Client: The target is GhoS, the endoribonuclease antitoxin of a type V toxin-antitoxin system from Pluralibacter.

Target sequence: MRHKHLGVFIITFAYPEALNEVHDKLTPLLLQYHFATVVADGHGVARPLPKDTWAIASFMSLSELTVFIKKIITIIPNFQPEIRVMTRDDYFSQAFSSQA

Starting nanobody: DVQLVESGGGLVQPGGSLRLSCAASGFTFRYYRMGWFRQAPGKEREFIGAISWNGDTTYYAVSEKGRFTISRDNSKNTLYLQMNSLRPEDTAVYYCAAADPYSTGFTPPSGYAYWGQGTLVTVSS

This is the structural model for those sequences.
């Protein structure tokens, strides 16, 4: 059974080369689509996200959101990053908690 | 208890093919960019290629020129390297690696948090 509900997702971009010029184009694009650089954790505490990491609230699934992000970044030429999409809970949980 | 275990290495004649596997455990495999590297005696560890967390994007070192194909099966926590048209200069220890989840670099070994122990591939007549 699928139900639409609002989720919070964390998106990480990784690049084959260090292309600082991409940040100048990517940042305003993502802000235009309401991606944020700060997210509330599971306790409601605002957490700034690392470089190249963004948050968005969306009714899309992980796979739908991945396709959407790939679509909107096509305006950046020669830019094919890895786009990792995680739920907020997964981002703050086991696999990434070793950074505490 | 992160483990990456390579297998499938061995002796192969020039022009032959091998398929390497890398079995992963102890971490959430599906969230990690994975890479293949190799190291010949007396040389630095060389990037071969990488595959995105969900497998939709692959990146290869220019030197491989389409002879190698990286794939993954997230349901089996396994990474693969298909190597075709093998040459004596492909002789090396082959390593799989899991990218640091906060690293954005693909090619330097320093961007990878977990490494296997390697599997030896020898290409010789």
């Amino acid at each position: 059974m699928r139900h639409k509900h609002l989720g919070v997702f964390i998106i990480t971009f990784a690049y084959p080369e260090a292309l600082n010029e991409v940040h100048d184009k990517l940042t305003p694009l993502l802000l235009q689509y309401h991606f944020a650089t700060v997210v509330a954790d599971g306790h409601g505490v605002a957490r700034p996200l690392p470089k190249d990491t963004w948050a968005i609230a969306s009714f899309m699934s992980l796979s739908e959101l991945t396709v959407f992000i790939k679509k909107i970044i096509t305006i950046i030429p020669n830019f094919q990053p890895e786009i990792r999409v995680m739920t907020r809970d997964d981002y703050f949980s086991q696999a990434f908690s070793s950074q505490a | 208890d992160v483990q990456l275990v390579e297998s499938g290495g061995g002796l192969v004649q020039p022009g032959g093919s091998l398929r390497l596997s890398c079995a992963a455990s102890g971490f959430t495999f599906r969230y990690y960019r994975m890479g293949w590297f190799r190291q010949a005696p007396g040389k630095e560890r060389e990037f071969i290629g990488a595959i995105s967390w969900n497998g939709d994007t692959t990146y290869y070192a220019v030197s491989e020129k389409g002879r190698f194909t990286i794939s993954r099966d997230n349901s089996k926590n396994t990474l693969y390297l298909q190597m075709n048209s093998l040459r004596p200069e492909d002789t090396a220890v082959y390593y799989c690696a899991a990218a640091d989840p906060y690293s954005t670099g693909f090619t330097p070994p320093s961007g990878y948090a977990y490494w296997g122990q390697g599997t030896l591939v020898t290409v010789s007549s």

Consultant: All structures and outcomes here are predicted rather than measured, so real binding may differ.

Client: Briefly, what do P101Q and F106M in CDR3, numbered sequentially along the chain, do for binding?

Consultant: They improve it, by prediction. The starting design has no reliable placement, but this variant does. Binder Gln101 hydrogen-bonds through its backbone to target Arg84, bonds to the backbone of target Tyr91 and Ala95, and rests against Gln94. Binder Met106 covers the target's Ala14, Tyr15 and Pro16. Neither substitution can be credited alone, and the pair becomes the reference.

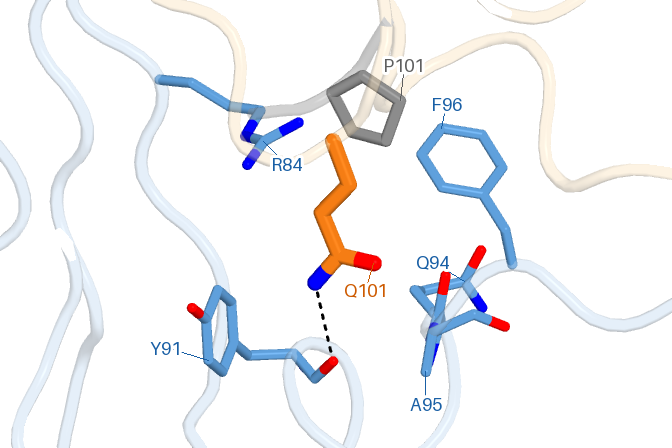
P101Q is shown near target Arg84, Tyr91 and Gln94, with the old side chain gray, the new one orange and target residues blue. The close-ups each come from a single predicted structure, whose polar contacts are dashed; the text counts only contacts that most of the models share.

Client: Would a variant with Y59T, T104Y and Y114H be preferred over the reference?

Consultant: No, the reference is predicted to bind far better. There, CDR2's Tyr59 lies against target Pro16 and hydrogen-bonds to the target backbone from Gln80 to Glu82. In CDR3, Thr104 meets target Asp52 and Tyr114 grazes target Ser97. The variant cannot be placed reliably. Losing Tyr59's reach is a plausible cause, though not an isolated one.

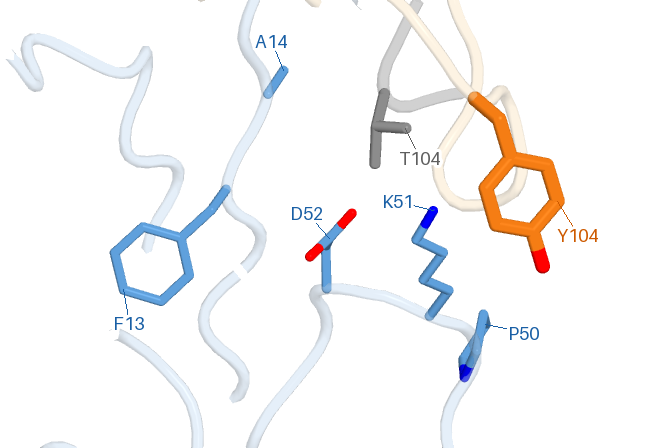
T104Y is shown with target Phe13, Lys51 and Asp52.

Client: How do Y59L, Y102L and T104S look for binding?

Consultant: Poor; predicted binding deteriorates sharply, and the placement is uncertain. Leucine lacks the hydroxyl of binder Tyr59 and the ring that Tyr102, in CDR3, sets against target Pro50 and Tyr91. Serine also trims the side chain beside target Asp52. Any of these losses could matter.

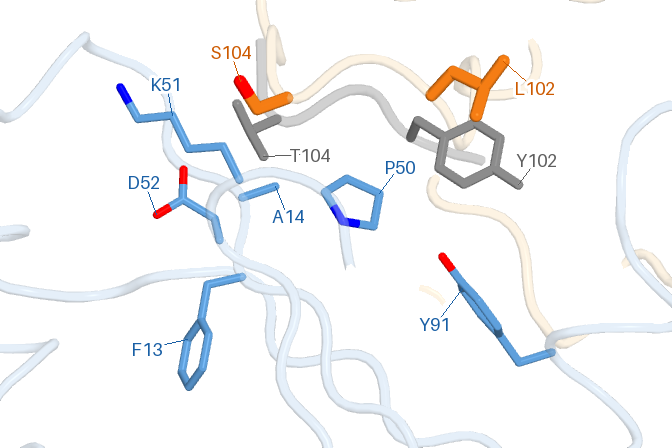
Y102L and T104S are overlaid on the reference pose near target Pro50, Asp52 and Tyr91.

Client: In short, A99M, G105W and A113T in CDR3, and binding?

Consultant: They greatly impair predicted binding, leaving no dependable pose. None of the original residues contacts the target steadily, so lost contacts don't explain it. The larger side chains may disturb the loop's shape.

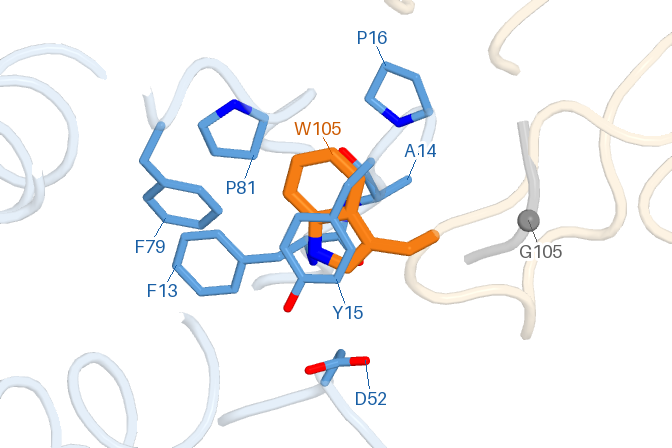
G105W is overlaid on the reference pose near target Ala14, Tyr15 and Pro16.

Client: Would Y32W, Q101H and T104I engage the target better than the reference?

Consultant: No, expected binding is far weaker, with no clear placement. Binder Tyr32, in CDR1, only brushes target Gln94. Disturbing binder Gln101's hydrogen bonds or Thr104's fit against target Asp52 seems a likelier cause, but this trial cannot separate them.

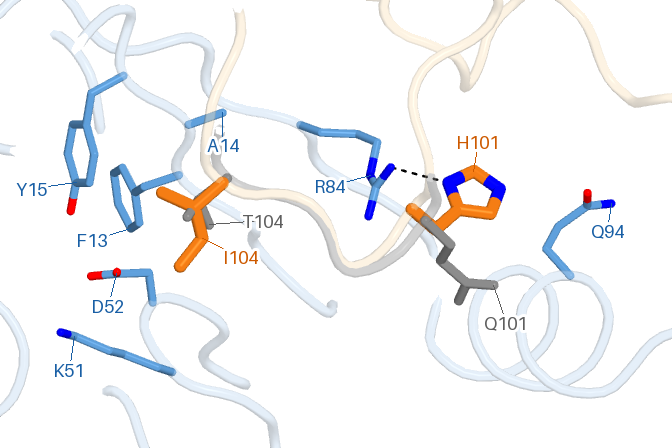
Q101H and T104I are shown with target Asp52, Arg84 and Gln94.

Client: How does T57L look on its own?

Consultant: Poor; modelled binding deteriorates and the pose becomes uncertain. Binder Thr57, in CDR2, has no persistent partner on the target, so the contacts offer no explanation.

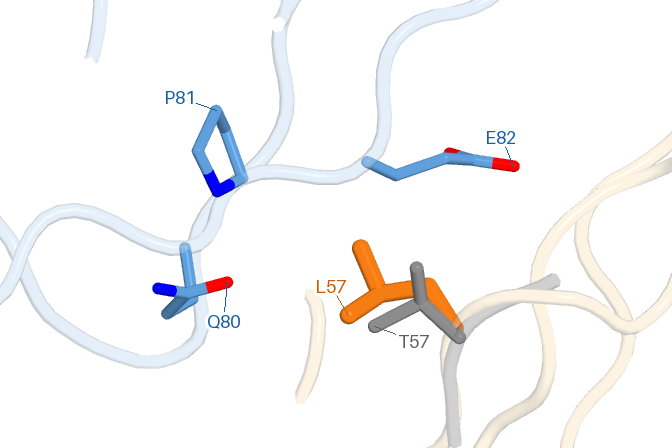
T57L is overlaid on the reference pose beside target Gln80, Pro81 and Glu82.

Client: Briefly, P108S and binding?

Consultant: It improves predicted binding and joins the reference. In CDR3, Pro108 makes no lasting target contact, and serine only skims target Glu17. However, the binder shifts: Met106 and Thr107 gain backbone hydrogen bonds to Glu17, and Thr107's side chain bonds to it too, while Thr104 leaves target Asp52. Removing proline's constraint may let its neighbors settle against the target.

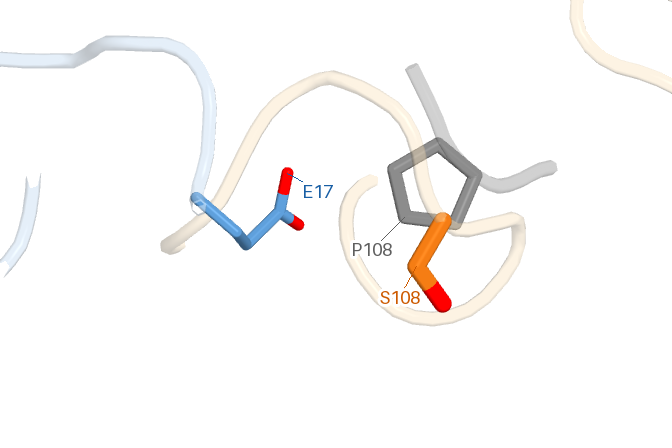
P108S is shown with target Glu17.

Client: Would the W53Y variant be preferred over the reference?

Consultant: No; they are expected to bind about equally, so Trp53 stays. Either ring at this CDR2 position lies against target Glu82 and Arg84, with a backbone hydrogen bond to Glu82. The pose shifts, losing Trp53's bond to target Ile83, binder Asp56's salt bridge to target Lys70 and binder Gln101's contacts with target Tyr91. Binder Thr104 now meets target Phe13 and Asp52, perhaps compensating.

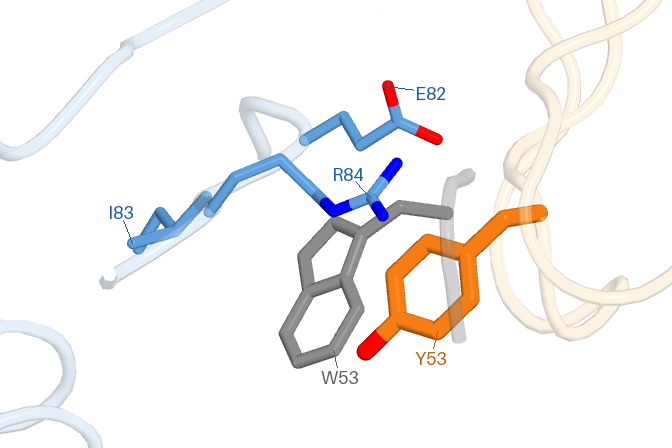
W53Y is shown with target Glu82, Ile83 and Arg84.

Client: How does Y102R look for binding?

Consultant: Promising: computed binding improves, and it is carried forward. Binder Tyr102 leans on target Pro50, whereas arginine lies along target Tyr91 and Gln94 and hydrogen-bonds to Tyr91's backbone, which may suit a long donor side chain. As the pose shifts, binder Gln101 trades its bond to Tyr91 for bonds to target Thr12 and Arg84. The links to target Ile83 and Lys70 disappear, suggesting they are dispensable.

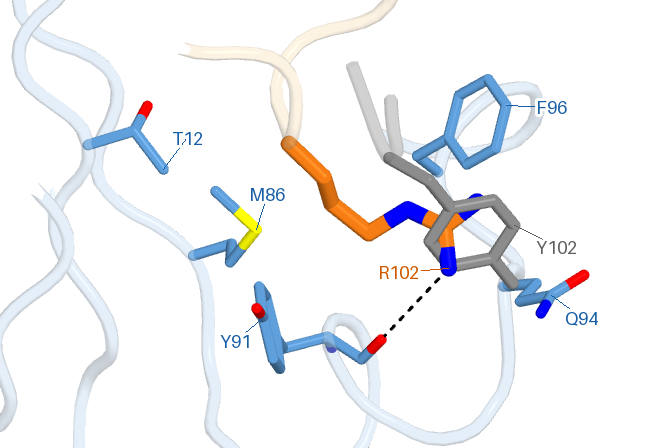
Y102R is shown near target Tyr91, Gln94 and Phe96, with the old binder laid onto the new pose.

Client: W53N, G105K and M106K, and binding?

Consultant: Severely impaired, by prediction, with no trustworthy pose. The binder loses Trp53's ring against target Glu82 and Arg84, and gains a charge where Met106 covers the largely nonpolar target stretch from Ala14 to Pro16. Binder Gly105, lightly touching target Glu17, also becomes much bulkier. Any attraction between the lysines and Glu17 appears insufficient.

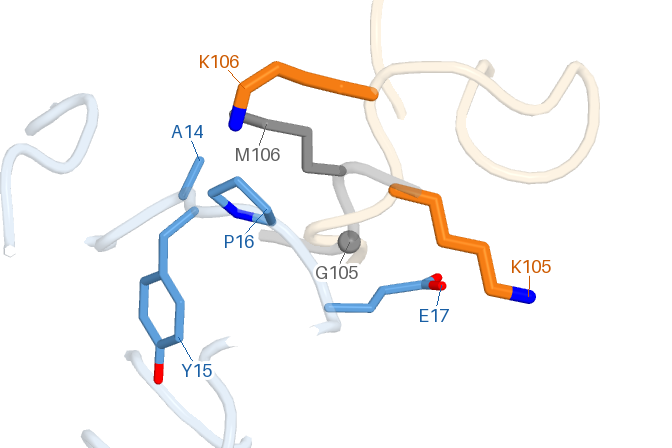
M106K and G105K are shown with target Ala14 through Glu17.

Client: Would Y31L, R102F and T107D be preferred for engaging the target?

Consultant: No, the reference binds better in the model. In CDR1, Leu31 keeps the backbone bond to target Arg84 but loses tyrosine's contact with target Gln99. Binder Phe102 sits against target Met86, Tyr91 and Gln94 without arginine's hydrogen bond. Binder Asp107 puts a negative charge beside target Glu17, and binder Met106 loses its bond there. Repulsion may contribute.

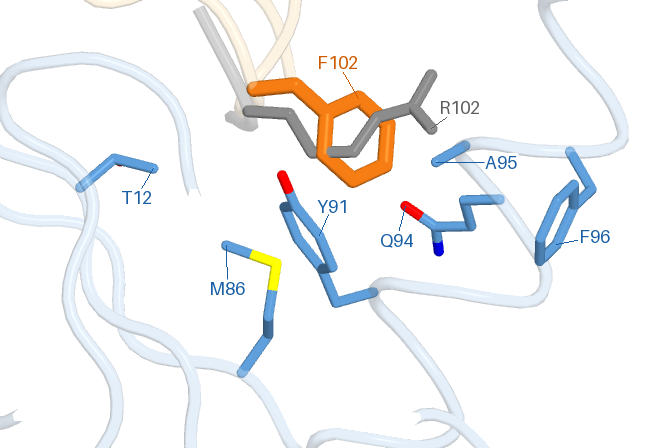
R102F is shown with target Met86, Tyr91 and Gln94.

Client: How does Y59R look?

Consultant: Very poor; predicted binding falls steeply, and no reliable placement remains. This trial isolates binder Tyr59. Arginine can donate hydrogen bonds, but apparently cannot replace a ring that rests on target Pro16 while presenting a hydroxyl to the backbone of target Gln80 and Glu82.

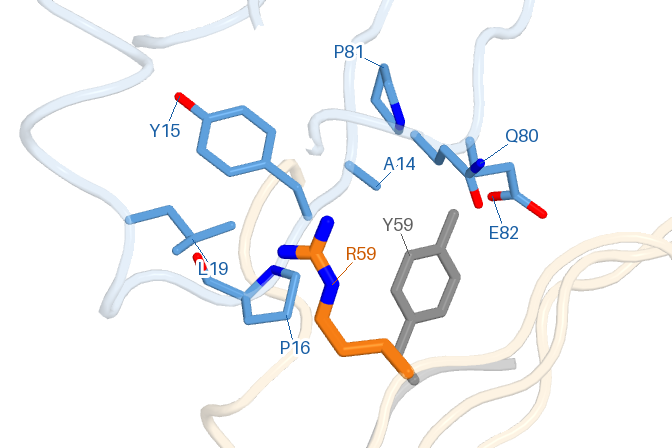
Y59R is overlaid on the reference pose near target Pro16, Gln80 and Glu82.

Client: Briefly, Y31D, Q101P and M106F, and binding?

Consultant: They are predicted to impair it. Binder Phe106 reproduces methionine's contacts, and Asp31 keeps the backbone bond to target Arg84 while losing Gln99. Binder Pro101 still touches target Phe96 but gives up the bonds to target Thr12 and Arg84 and the contact with Met86. Proline, which cannot donate hydrogen bonds, is the likeliest cause, though unproven.

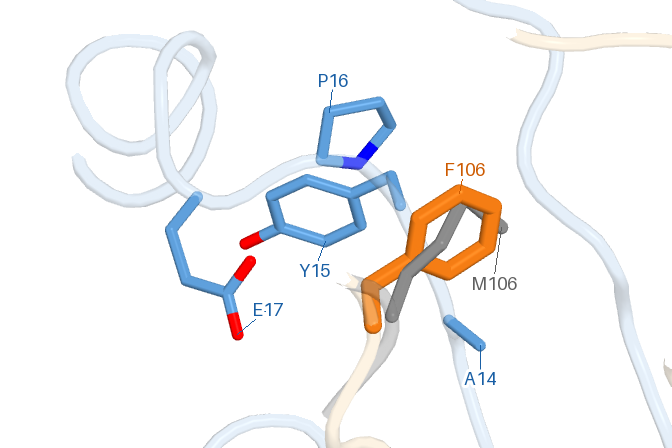
M106F is shown with target Ala14 through Glu17.

Client: Would Y31L, Q101S and G105N beat the reference?

Consultant: No; expected binding is about the same, so the reference stands. Binder Leu31 and Ser101 keep their backbone bonds to target Arg84 and Thr12, respectively. Glutamine's side-chain bond to Arg84 goes, as do binder Gly105's light touch on target Glu17 and Met106's bond to it. At position 101, the backbone bond may matter more than the side-chain one.

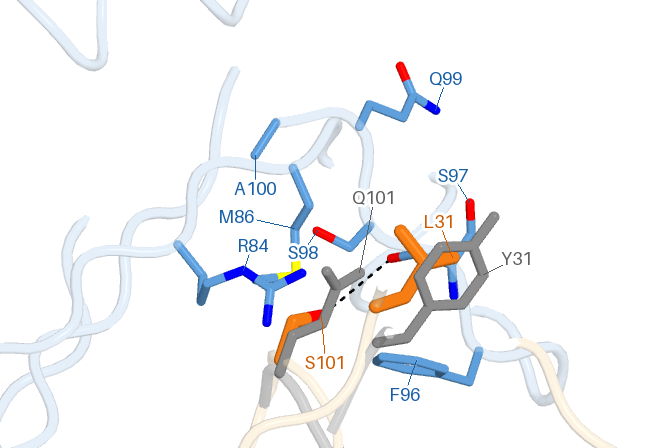
Q101S and Y31L are shown with target Arg84, Met86, Phe96 and Gln99.

Client: How do Y32F and Q101M look for binding?

Consultant: Poor; modelled binding weakens. Binder residue 32 stays marginal, grazing target Gln94 instead of Phe96. Binder Met101 lies against target Arg84 and Ala95, its backbone bonding to Arg84 rather than Thr12, and binder Arg102 no longer rests on target Tyr91 and Gln94. New CDR1 contacts with target Met86, Asp90 and Gln94 apparently don't make up for this.

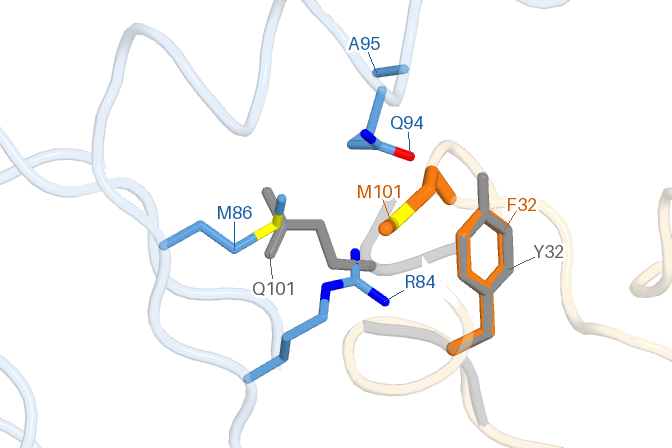
Q101M and Y32F are shown near target Arg84, Gln94 and Ala95, with the old binder laid onto the new pose.

Client: In short, Y31I, T57L and G111R, and binding?

Consultant: They improve it, by prediction, and are kept. Binder Ile31 retains the backbone bond to target Arg84, and Leu57 rests against target Gln80, which threonine only brushes. In CDR3, Arg111 forms a salt bridge with target Glu17, where glycine has no steady contact. That pairing is a plausible contributor, but it isn't isolated. T57L alone hurts in an earlier background, so its effect either depends on context or is outweighed here.

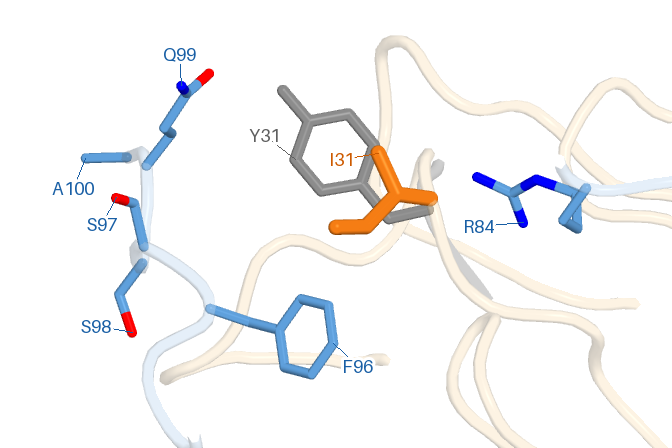
Y31I is shown with target Arg84, Phe96 and Gln99.

Client: Which design comes out best overall?

Consultant: The one carrying Y31I, T57L, P101Q, Y102R, F106M, P108S and G111R. It has a confidently modelled interface and far better predicted binding than the start.

Its sequence: DVQLVESGGGLVQPGGSLRLSCAASGFTFRIYRMGWFRQAPGKEREFIGAISWNGDLTYYAVSEKGRFTISRDNSKNTLYLQMNSLRPEDTAVYYCAAADQRSTGMTSPSRYAYWGQGTLVTVSS

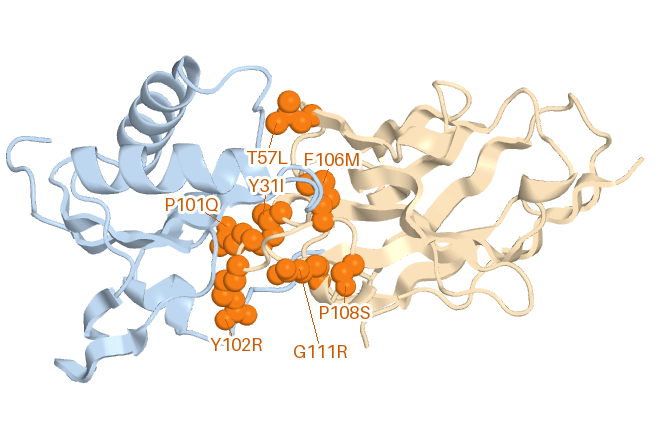
The whole final complex shows the target in pale blue and the binder in pale orange, with side chains that differ from the start as orange spheres.

Client: What does this target want from a binder?

Consultant: In CDR2, the predictions favor tyrosine at 59, bridging target Pro16 and the backbone around Gln80, and an aromatic ring at 53 against target Glu82 and Arg84. They favor positive partners for the target's glutamates: binder Arg33 for Glu82 and, tentatively, Arg111 for Glu17. Binder position 31 bonds through its backbone and seems tolerant.

In CDR3, they favor glutamine, or perhaps serine, at 101, keeping the backbone bond to target Thr12, and arginine at 102 beside target Tyr91. Binder Thr104 fits by target Phe13 and Asp52, a nonpolar residue at 106 covers target Ala14 to Pro16, and binder Thr107 hydrogen-bonds to target Glu17, helped by serine at 108.

They argue against replacing binder Tyr59. Less certainly, since these come with other substitutions, they disfavor proline or methionine at 101, bulk at 104 or 105, lysine at 106 and an acid at 107.